# Fitting a helical minibinder to a lysozyme inhibitor

The target is a membrane-bound inhibitor of c-type lysozyme from Hyphomicrobiales bacteria, or possibly one domain of it. The site is a surface of β-strands bordered by loops, and a 74-residue minibinder lays its second and third helices across it.

Target sequence: MKKLYFATALLSLLAPAAYAQTVDPVIDACKSTGLIALQQKSPDITDLTIDLESVAVSATTAKIEDVPLKTVVLGESYVVRGAKSGKPDRFVCLVGDKGKVLLTFFTSK

Starting binder: LKEFERAIRIVSKGIKETKSGRKRRNLKNAKIILTALYQVAIEALYSGDGRRFIERNREFIDDLIELFVSEALN

The two are predicted to dock like this:
């Protein structure tokens, strides 16, 4: 009884972390890096919305100039300009060690 | 698997032959993407997860191959 209360209270105190745990950290890294890259070319972009139902994640063992690649992410995203979402784009995101995004690529659907 | 190997060969040749620094950079990135997907495709021979990933995304993967081969040849 008291054990369950302490465990429940800890989970409640971690509510912001639990909200973060509903999103795979790899996908979040891809979104953050992708948004920065897109804003460098189009500063009017305010957000990048990932279509989570479209996302596919797979391990890989390729290398980029001796840096190991760990994960490939494919999916669809929407570029947001102000309050307007654009048409869906498709993306590739390559992730290495420690969740480091090594390459983002966006192309039209 | 053969389409990945062919695409990587074509892109690799384009990297060596192009005079454009921008195009070479684009083709190097394309080769990296193709190589990553090629390793997933190899793993798919032994894994249901890899097989599902390739099959779920076949249209996109085929489009990527075509896009990168076209960039290398043009």
């Amino acid at each position: 009884m008291k054990k369950l209360y302490f465990a429940t209270a800890l989970l409640s105190l971690l509510a912001p972390a639990a909200y973060a745990q509903t999103v795979d950290p790899v996908i979040d890294a891809c979104k953050s890096t992708g948004l920065i890259a897109l804003q460098q070319k189009s500063p009017d972009i305010t957000d990048l919305t990932i279509d989570l139902e479209s996302v596919a994640v797979s391990a890989t063992t390729a290398k980029i100039e001796d840096v190991p690649l760990k994960t490939v992410v494919l999916g669809e995203s929407y570029v947001v300009r102000g309050a307007k979402s654009g048409k869906p784009d498709r993306f590739v995101c390559l992730v290495g060690d420690k969740g480091k995004v090594l390459l983002t690529f966006f192309t039209s659907k | 698997l053969k389409e990945f190997e062919r695409a990587i060969r074509i892109v690799s040749k384009g990297i060596k032959e192009t005079k454009s620094g921008r195009k070479r950079r684009n083709l190097k990135n394309a080769k990296i993407i193709l190589t990553a997907l090629y390793q997933v495709a190899i793993e798919a021979l032994y894994s249901g997860d890899g097989r599902r990933f390739i099959e779920r995304n076949r249209e996109f993967i085929d489009d990527l191959i075509e896009l990168f081969v076209s960039e290398a040849l043009n």

All structures and effects on binding here are a prediction model's educated guesses, and none is measured. Each step mutates the running best, which begins as the starting binder.

## Along the target's edge and across the sheet

Step 1 mutates G to Q at position 50, where the binder's glycine has no steady target contact. Is the variant a stronger or weaker binder than the running best?

Prediction: Stronger, and Q50 is carried forward. Its side chain hydrogen-bonds to the backbone of target A59, a plausible anchor that glycine cannot supply. Binder E43 also engages target T60 and T61, while binder A36 and V40 loosen their hold on that edge.

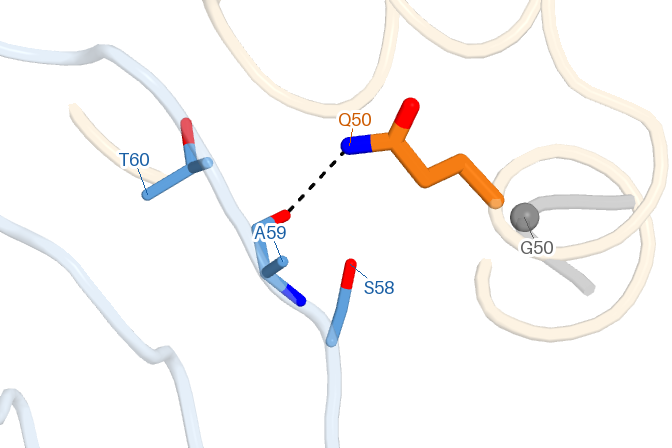
G to Q at position 50 beside target S58, A59 and T60, with the old side chain gray, the new one orange and target residues blue. Each close-up shows one of several predicted models, with close polar atoms joined by dashes; the text goes by what most predictions agree on, which may be fewer bonds.

Step 2 combines V to L at position 40, Y to E at 46 and E to D at 66. Only V40 reaches the target, grazing S58, A59, T60 and V72. Does the variant gain or lose affinity?

Prediction: It loses affinity and is dropped. L40 settles against target S58, T60 and V72, and the other positions stay out of contact. The contacts don't explain the loss.

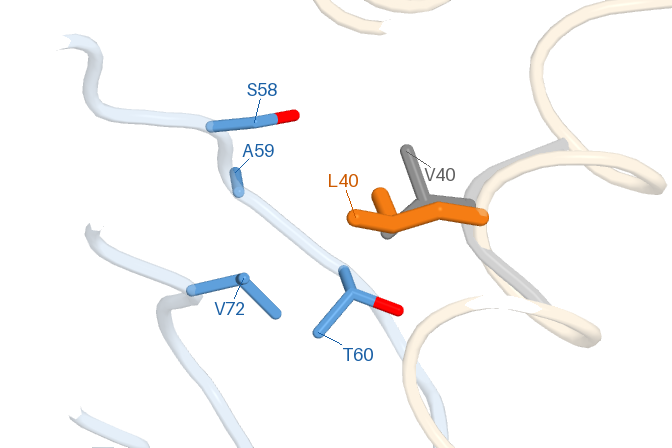
V to L at position 40, with target S58, A59, T60 and V72.

Step 3 makes E to A at position 43, L to E at 64 and L to F at 67. E43 hydrogen-bonds to target T60 and T61; both leucines touch target F105, and L64 also meets target V92. Is this good or bad news for binding?

Prediction: Bad news, so the running best stands. A43 loses the bonds, E64 shifts to target T107, and F67 stays on target F105. Putting a charge beside a hydrophobic patch may be the cost, though no mutation is isolated.

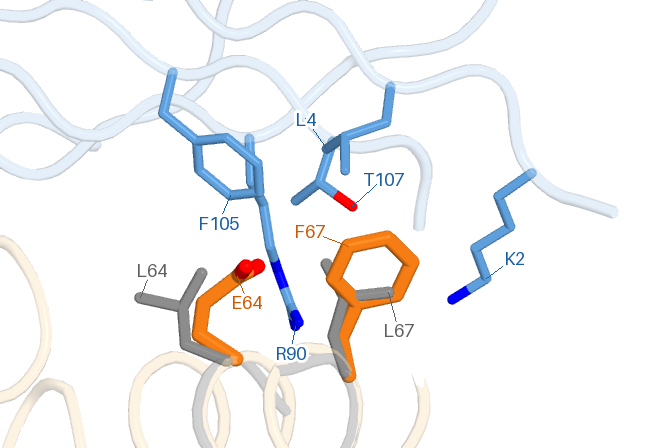
L to E at position 64 and L to F at 67 near target R90, F105 and T107, with the old binder laid onto the new pose.

Step 4 changes I to M at positions 54 and 65, both out of contact, and L to E at 67, which rests on target F105. Is binding stronger or weaker?

Prediction: About on par, and the mutations are not kept. E67 hydrogen-bonds to target T107, perhaps offsetting its lost packing.

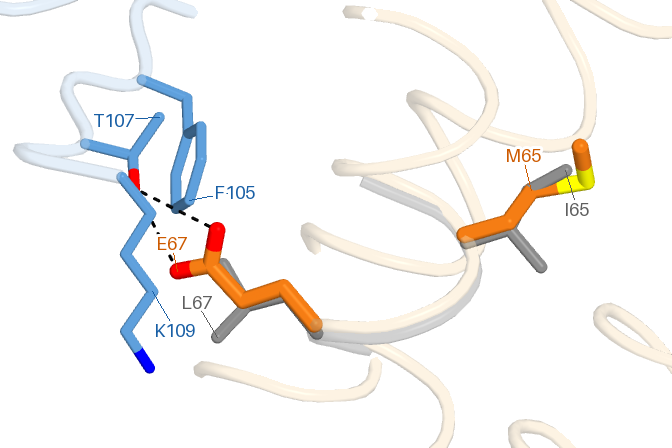
L to E at position 67 and I to M at 65, with target F105, T107 and K109.

Step 5 mutates E to H at position 43, the partner of target T60 and T61. Does affinity rise or fall?

Prediction: Neither, so E43 stays. Histidine only brushes target T61, but binder A36 and V40 regain contact with target T60 and S58, respectively. This edge seems to allow alternative arrangements.

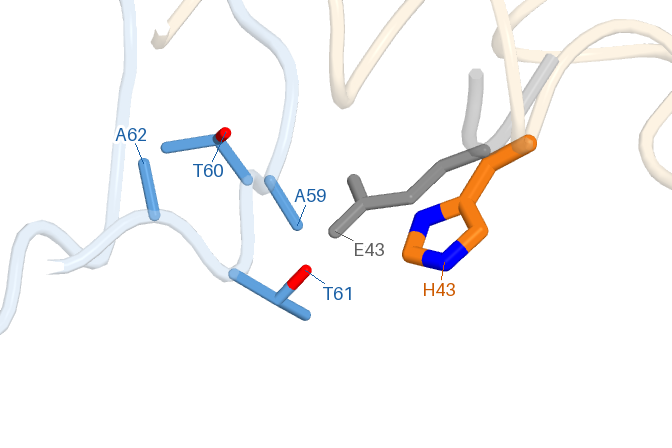
E to H at position 43, with target A59, T60, T61 and A62.

## The binder's ends and the rim of the site

Step 6 brings L to M at position 1, A to H at 30 and L to Q at 73. None of the old residues touches the target steadily. Is this good or bad news for binding?

Prediction: Very good news. The gain is large, and all three mutations join the running best. H30 just grazes target F105, M1 and Q73 make no steady contact, and binder L64 and L67 release target V92 and F105, respectively. These contacts don't explain the gain, and no single mutation can claim it.

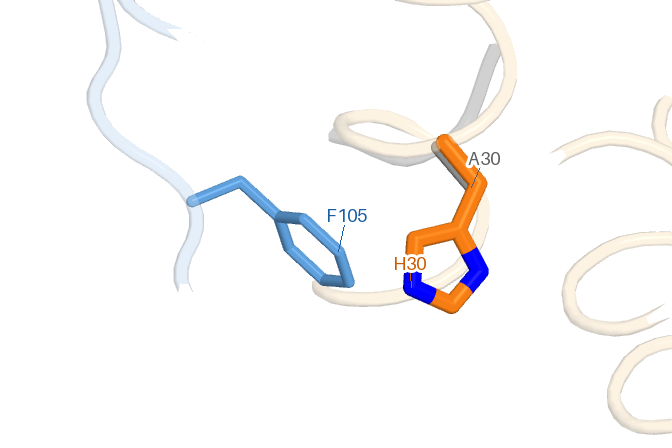
A to H at position 30, with target F105.

Step 7 mutates R to Q at position 56. The arginine hydrogen-bonds to the backbone of target E53 and V55 and leans on target A56. Is the variant stronger or weaker?

Prediction: About on par, and R56 stays. Glutamine makes no lasting contact, while binder L64 returns to target V92. The arginine's bonds may add little because water can satisfy the same backbone groups.

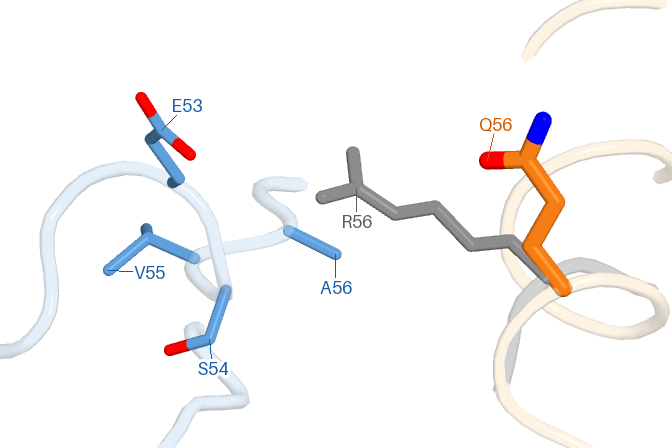
R to Q at position 56, with target E53, S54, V55 and A56.

## Around target R90 and L103

Step 8 mutates F to R at position 60, whose ring lies across target L74, R90, F91, V92 and T107. Does the variant gain or lose affinity?

Prediction: Neither, and F60 remains. Arginine trades that packing for a hydrogen bond to the backbone of target S54. Contacts gained elsewhere, including binder H30 against target F105, may compensate.

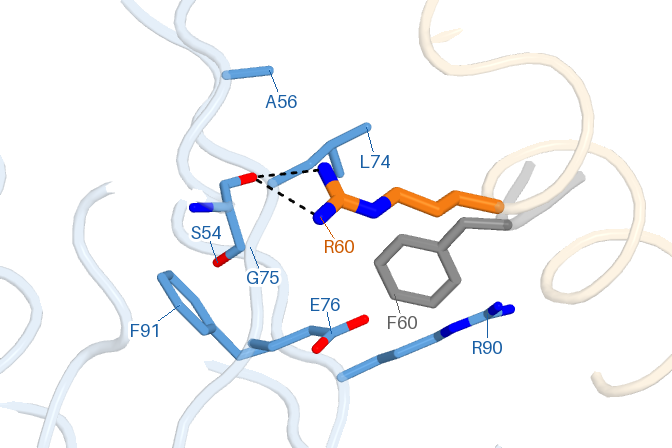
F to R at position 60, with target S54, L74, R90 and F91.

Step 9 changes E to D at position 59, which skims target R90. Is that good or bad news for binding?

Prediction: Neither, so E59 stays. The shorter aspartate loses a contact that was probably worth little.

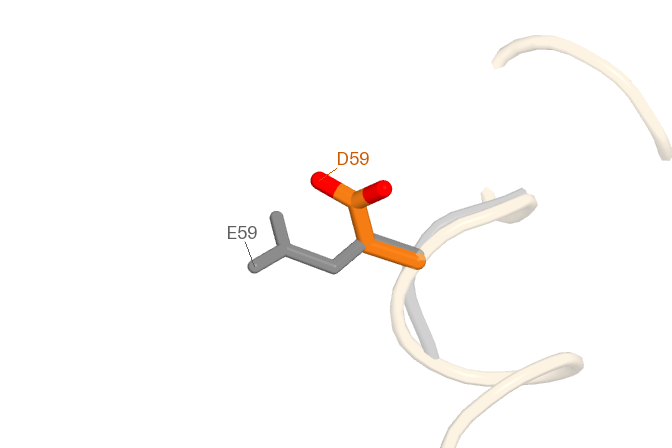
E to D at position 59, with no target residue near enough to draw.

Step 10 combines M to N at position 1, N to T at 29 and H to Y at 30. M1 is out of contact, N29 sits against target L103, and H30 brushes target F105. Is binding stronger or weaker?

Prediction: About the same, and nothing is kept. T29 still meets target L103, and Y30 rests more fully on target F105. Neither M1 nor H30 appears uniquely required.

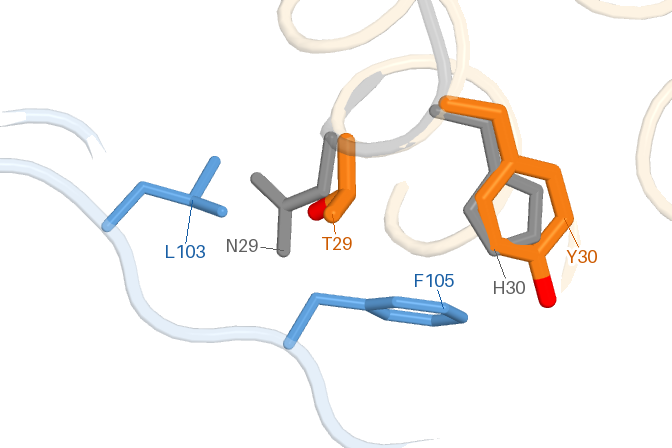
N to T at position 29 and H to Y at 30, with target L103 and F105.

## The patch around target L74

Step 11 makes L to R at position 37, F to W at 53 and F to L at 68. L37 grazes target V72, F53 nestles among target A56, V57, S58, V72 and L74, and F68 touches target F105. Does affinity rise or fall?

Prediction: It falls sharply, and the variant is dropped. The model cannot place this binder reliably, so its contacts are unknown. A buried charge, an oversized ring or lost aromatic packing could each contribute.

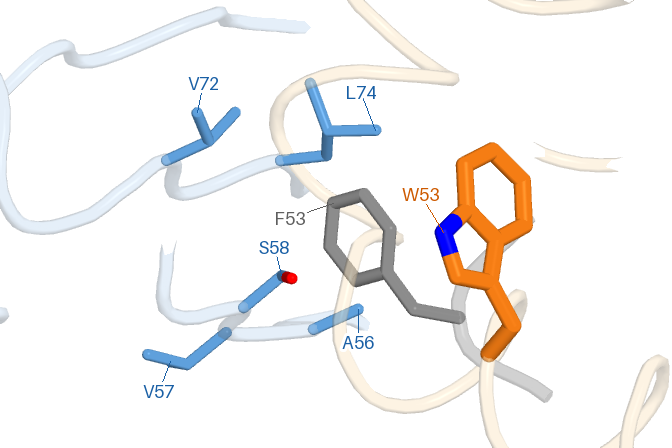
F to W at position 53 near target A56, V57, S58, V72 and L74, with the variant laid onto the earlier design's pose.

Step 12 mutates I to W at position 61, which lightly touches target L74. Is this good or bad news for binding?

Prediction: Very bad news, so I61 stays. Tryptophan does press against target L74, but its bulk may disturb how the helices sit. Closer contact need not mean a better fit.

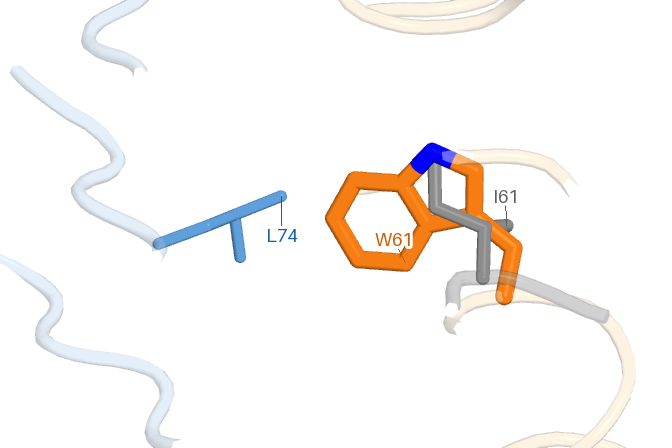
I to W at position 61, with target L74.

Step 13 brings N to D at position 29, L to E at 45 and F to H at 60. N29 meets target L103, L45 is out of contact, and F60 covers the patch around target L74 and R90. Is the variant stronger or weaker?

Prediction: About on par, and it is set aside. D29 keeps target L103, while H60 retains only target L74 and R90. Again, the broad footprint of F60 looks replaceable.

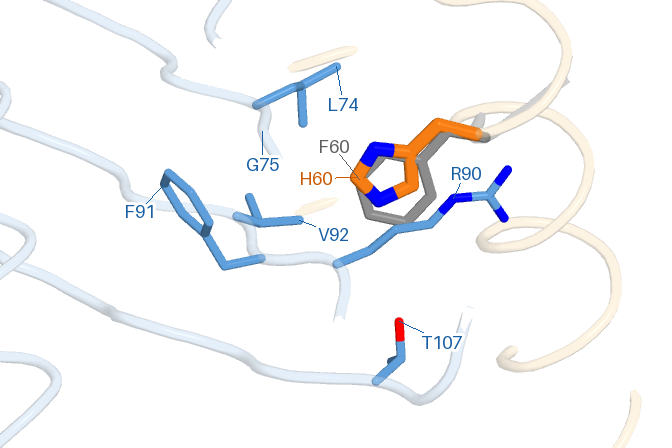
F to H at position 60, with target L74, R90, F91, V92 and T107.

## From the target's I64 loop to its strands

Step 14 combines T to I at position 35, Y to E at 46 and E to D at 66, all without steady target contact. Does the variant gain or lose affinity?

Prediction: Neither, and the running best stands, although I35 now reaches target I64. The other two mutations also appear in step 2, so their tolerance here points to L40 as the likely problem there, unless I35 masks a cost.

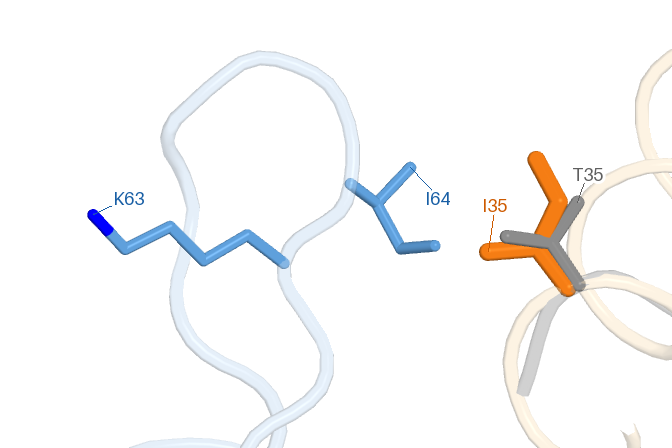
T to I at position 35, with target K63 and I64.

Step 15 mutates F to Q at position 53, the ring seated among target A56, V57, S58, V72 and L74. Is that good or bad news for binding?

Prediction: Bad news, and F53 stays. Glutamine hydrogen-bonds to target V57 and S58 but leaves target V72 and L74. The polar bonds apparently cannot repay the lost hydrophobic burial.

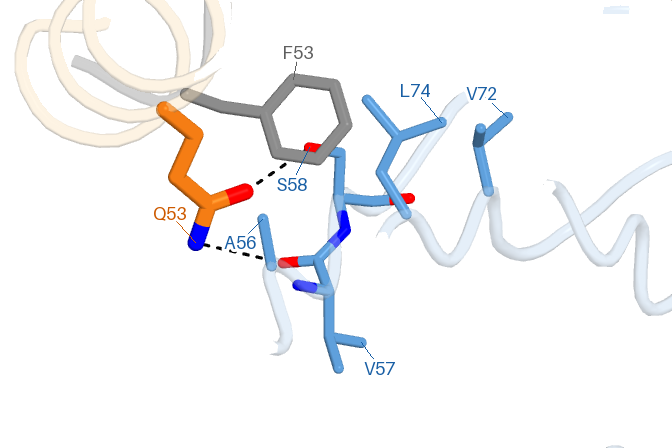
F to Q at position 53, with target A56, V57, S58, V72 and L74.

Step 16 changes I to F at position 32, which lies against target I64 and L103. Is binding stronger or weaker?

Prediction: About on par, so I32 remains. The ring keeps both partners and adds target L94, suggesting spare room but little reward for filling it.

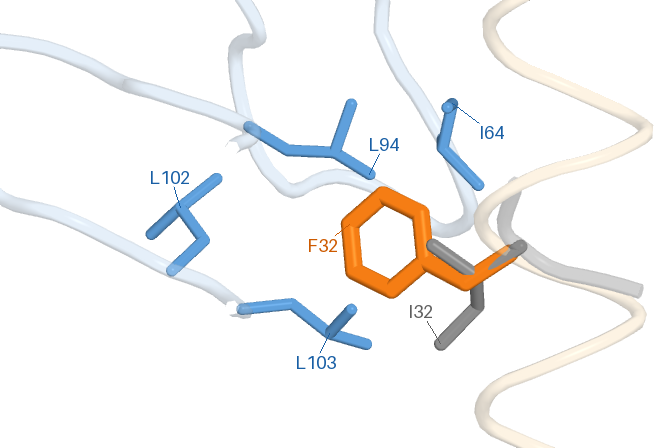
I to F at position 32, with target I64, L94, L102 and L103.

Step 17 makes F to L at position 53, F to Y at 60 and D to E at 63. Both rings touch target L74 and its neighbors, while D63 packs against target R90 and forms a salt bridge with it. Does affinity rise or fall?

Prediction: It falls steeply, and the variant is dropped. L53 misses target V72, Y60 leaves target L74 but hydrogen-bonds to target R90 and T107, and E63 keeps only the salt bridge. Since position 60 tolerates other changes, L53 is a reasonable suspect, though it is not tested alone.

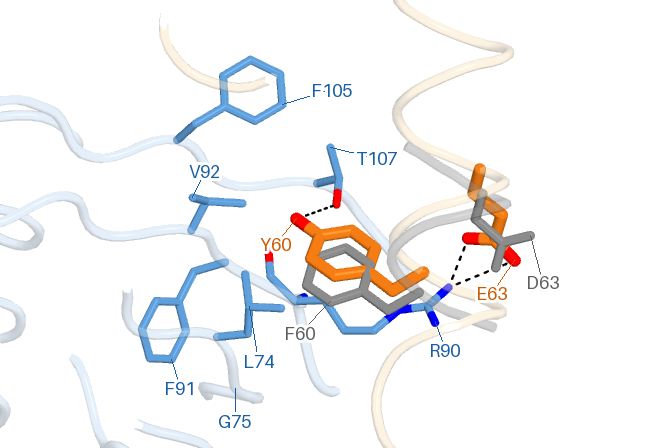
F to Y at position 60 and D to E at 63, with target L74, R90, V92 and T107.

## The whole interface

The overall best comes from step 6 and is predicted to bind far better than the start. It carries G to Q at position 50, L to M at 1, A to H at 30 and L to Q at 73.

Final binder: MKEFERAIRIVSKGIKETKSGRKRRNLKNHKIILTALYQVAIEALYSGDQRRFIERNREFIDDLIELFVSEAQN

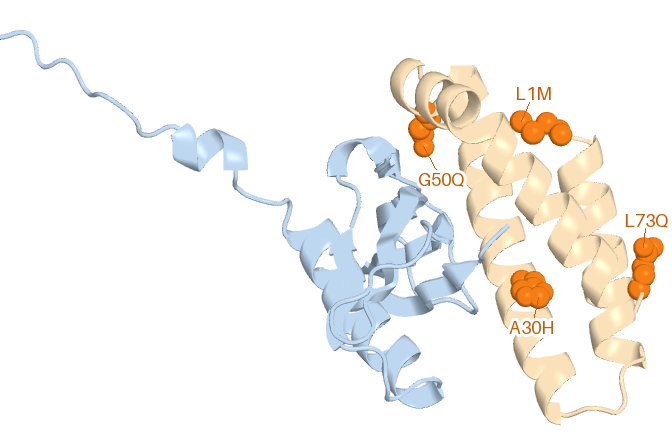
The final complex, with the target pale blue, the binder pale orange and side chains that differ from the start as orange spheres.

The predictions favor a hydrophobic face with polar anchors at its edge. Binder I32, I33 and A36 cover the area around target V92, L94 and L103, while binder L64 and F68 meet target F105. Phenylalanine suits position 53, against target V72 and L74, and every variant replacing it fares worse. At the edge, glutamine at 50 reaches the backbone of target A59 and gives the only predicted gain traced to one mutation. M1, H30 and Q73 are favored as a set, for unclear reasons.

Binder positions 29, 32, 43, 56 and 60 touch the target yet accept some substitutes. The predictions argue against tryptophan at 61 and, less certainly, leucine at 40 or a charge at 37 or 64. On this surface they favor hydrophobic side chains of fitting size over extra bulk.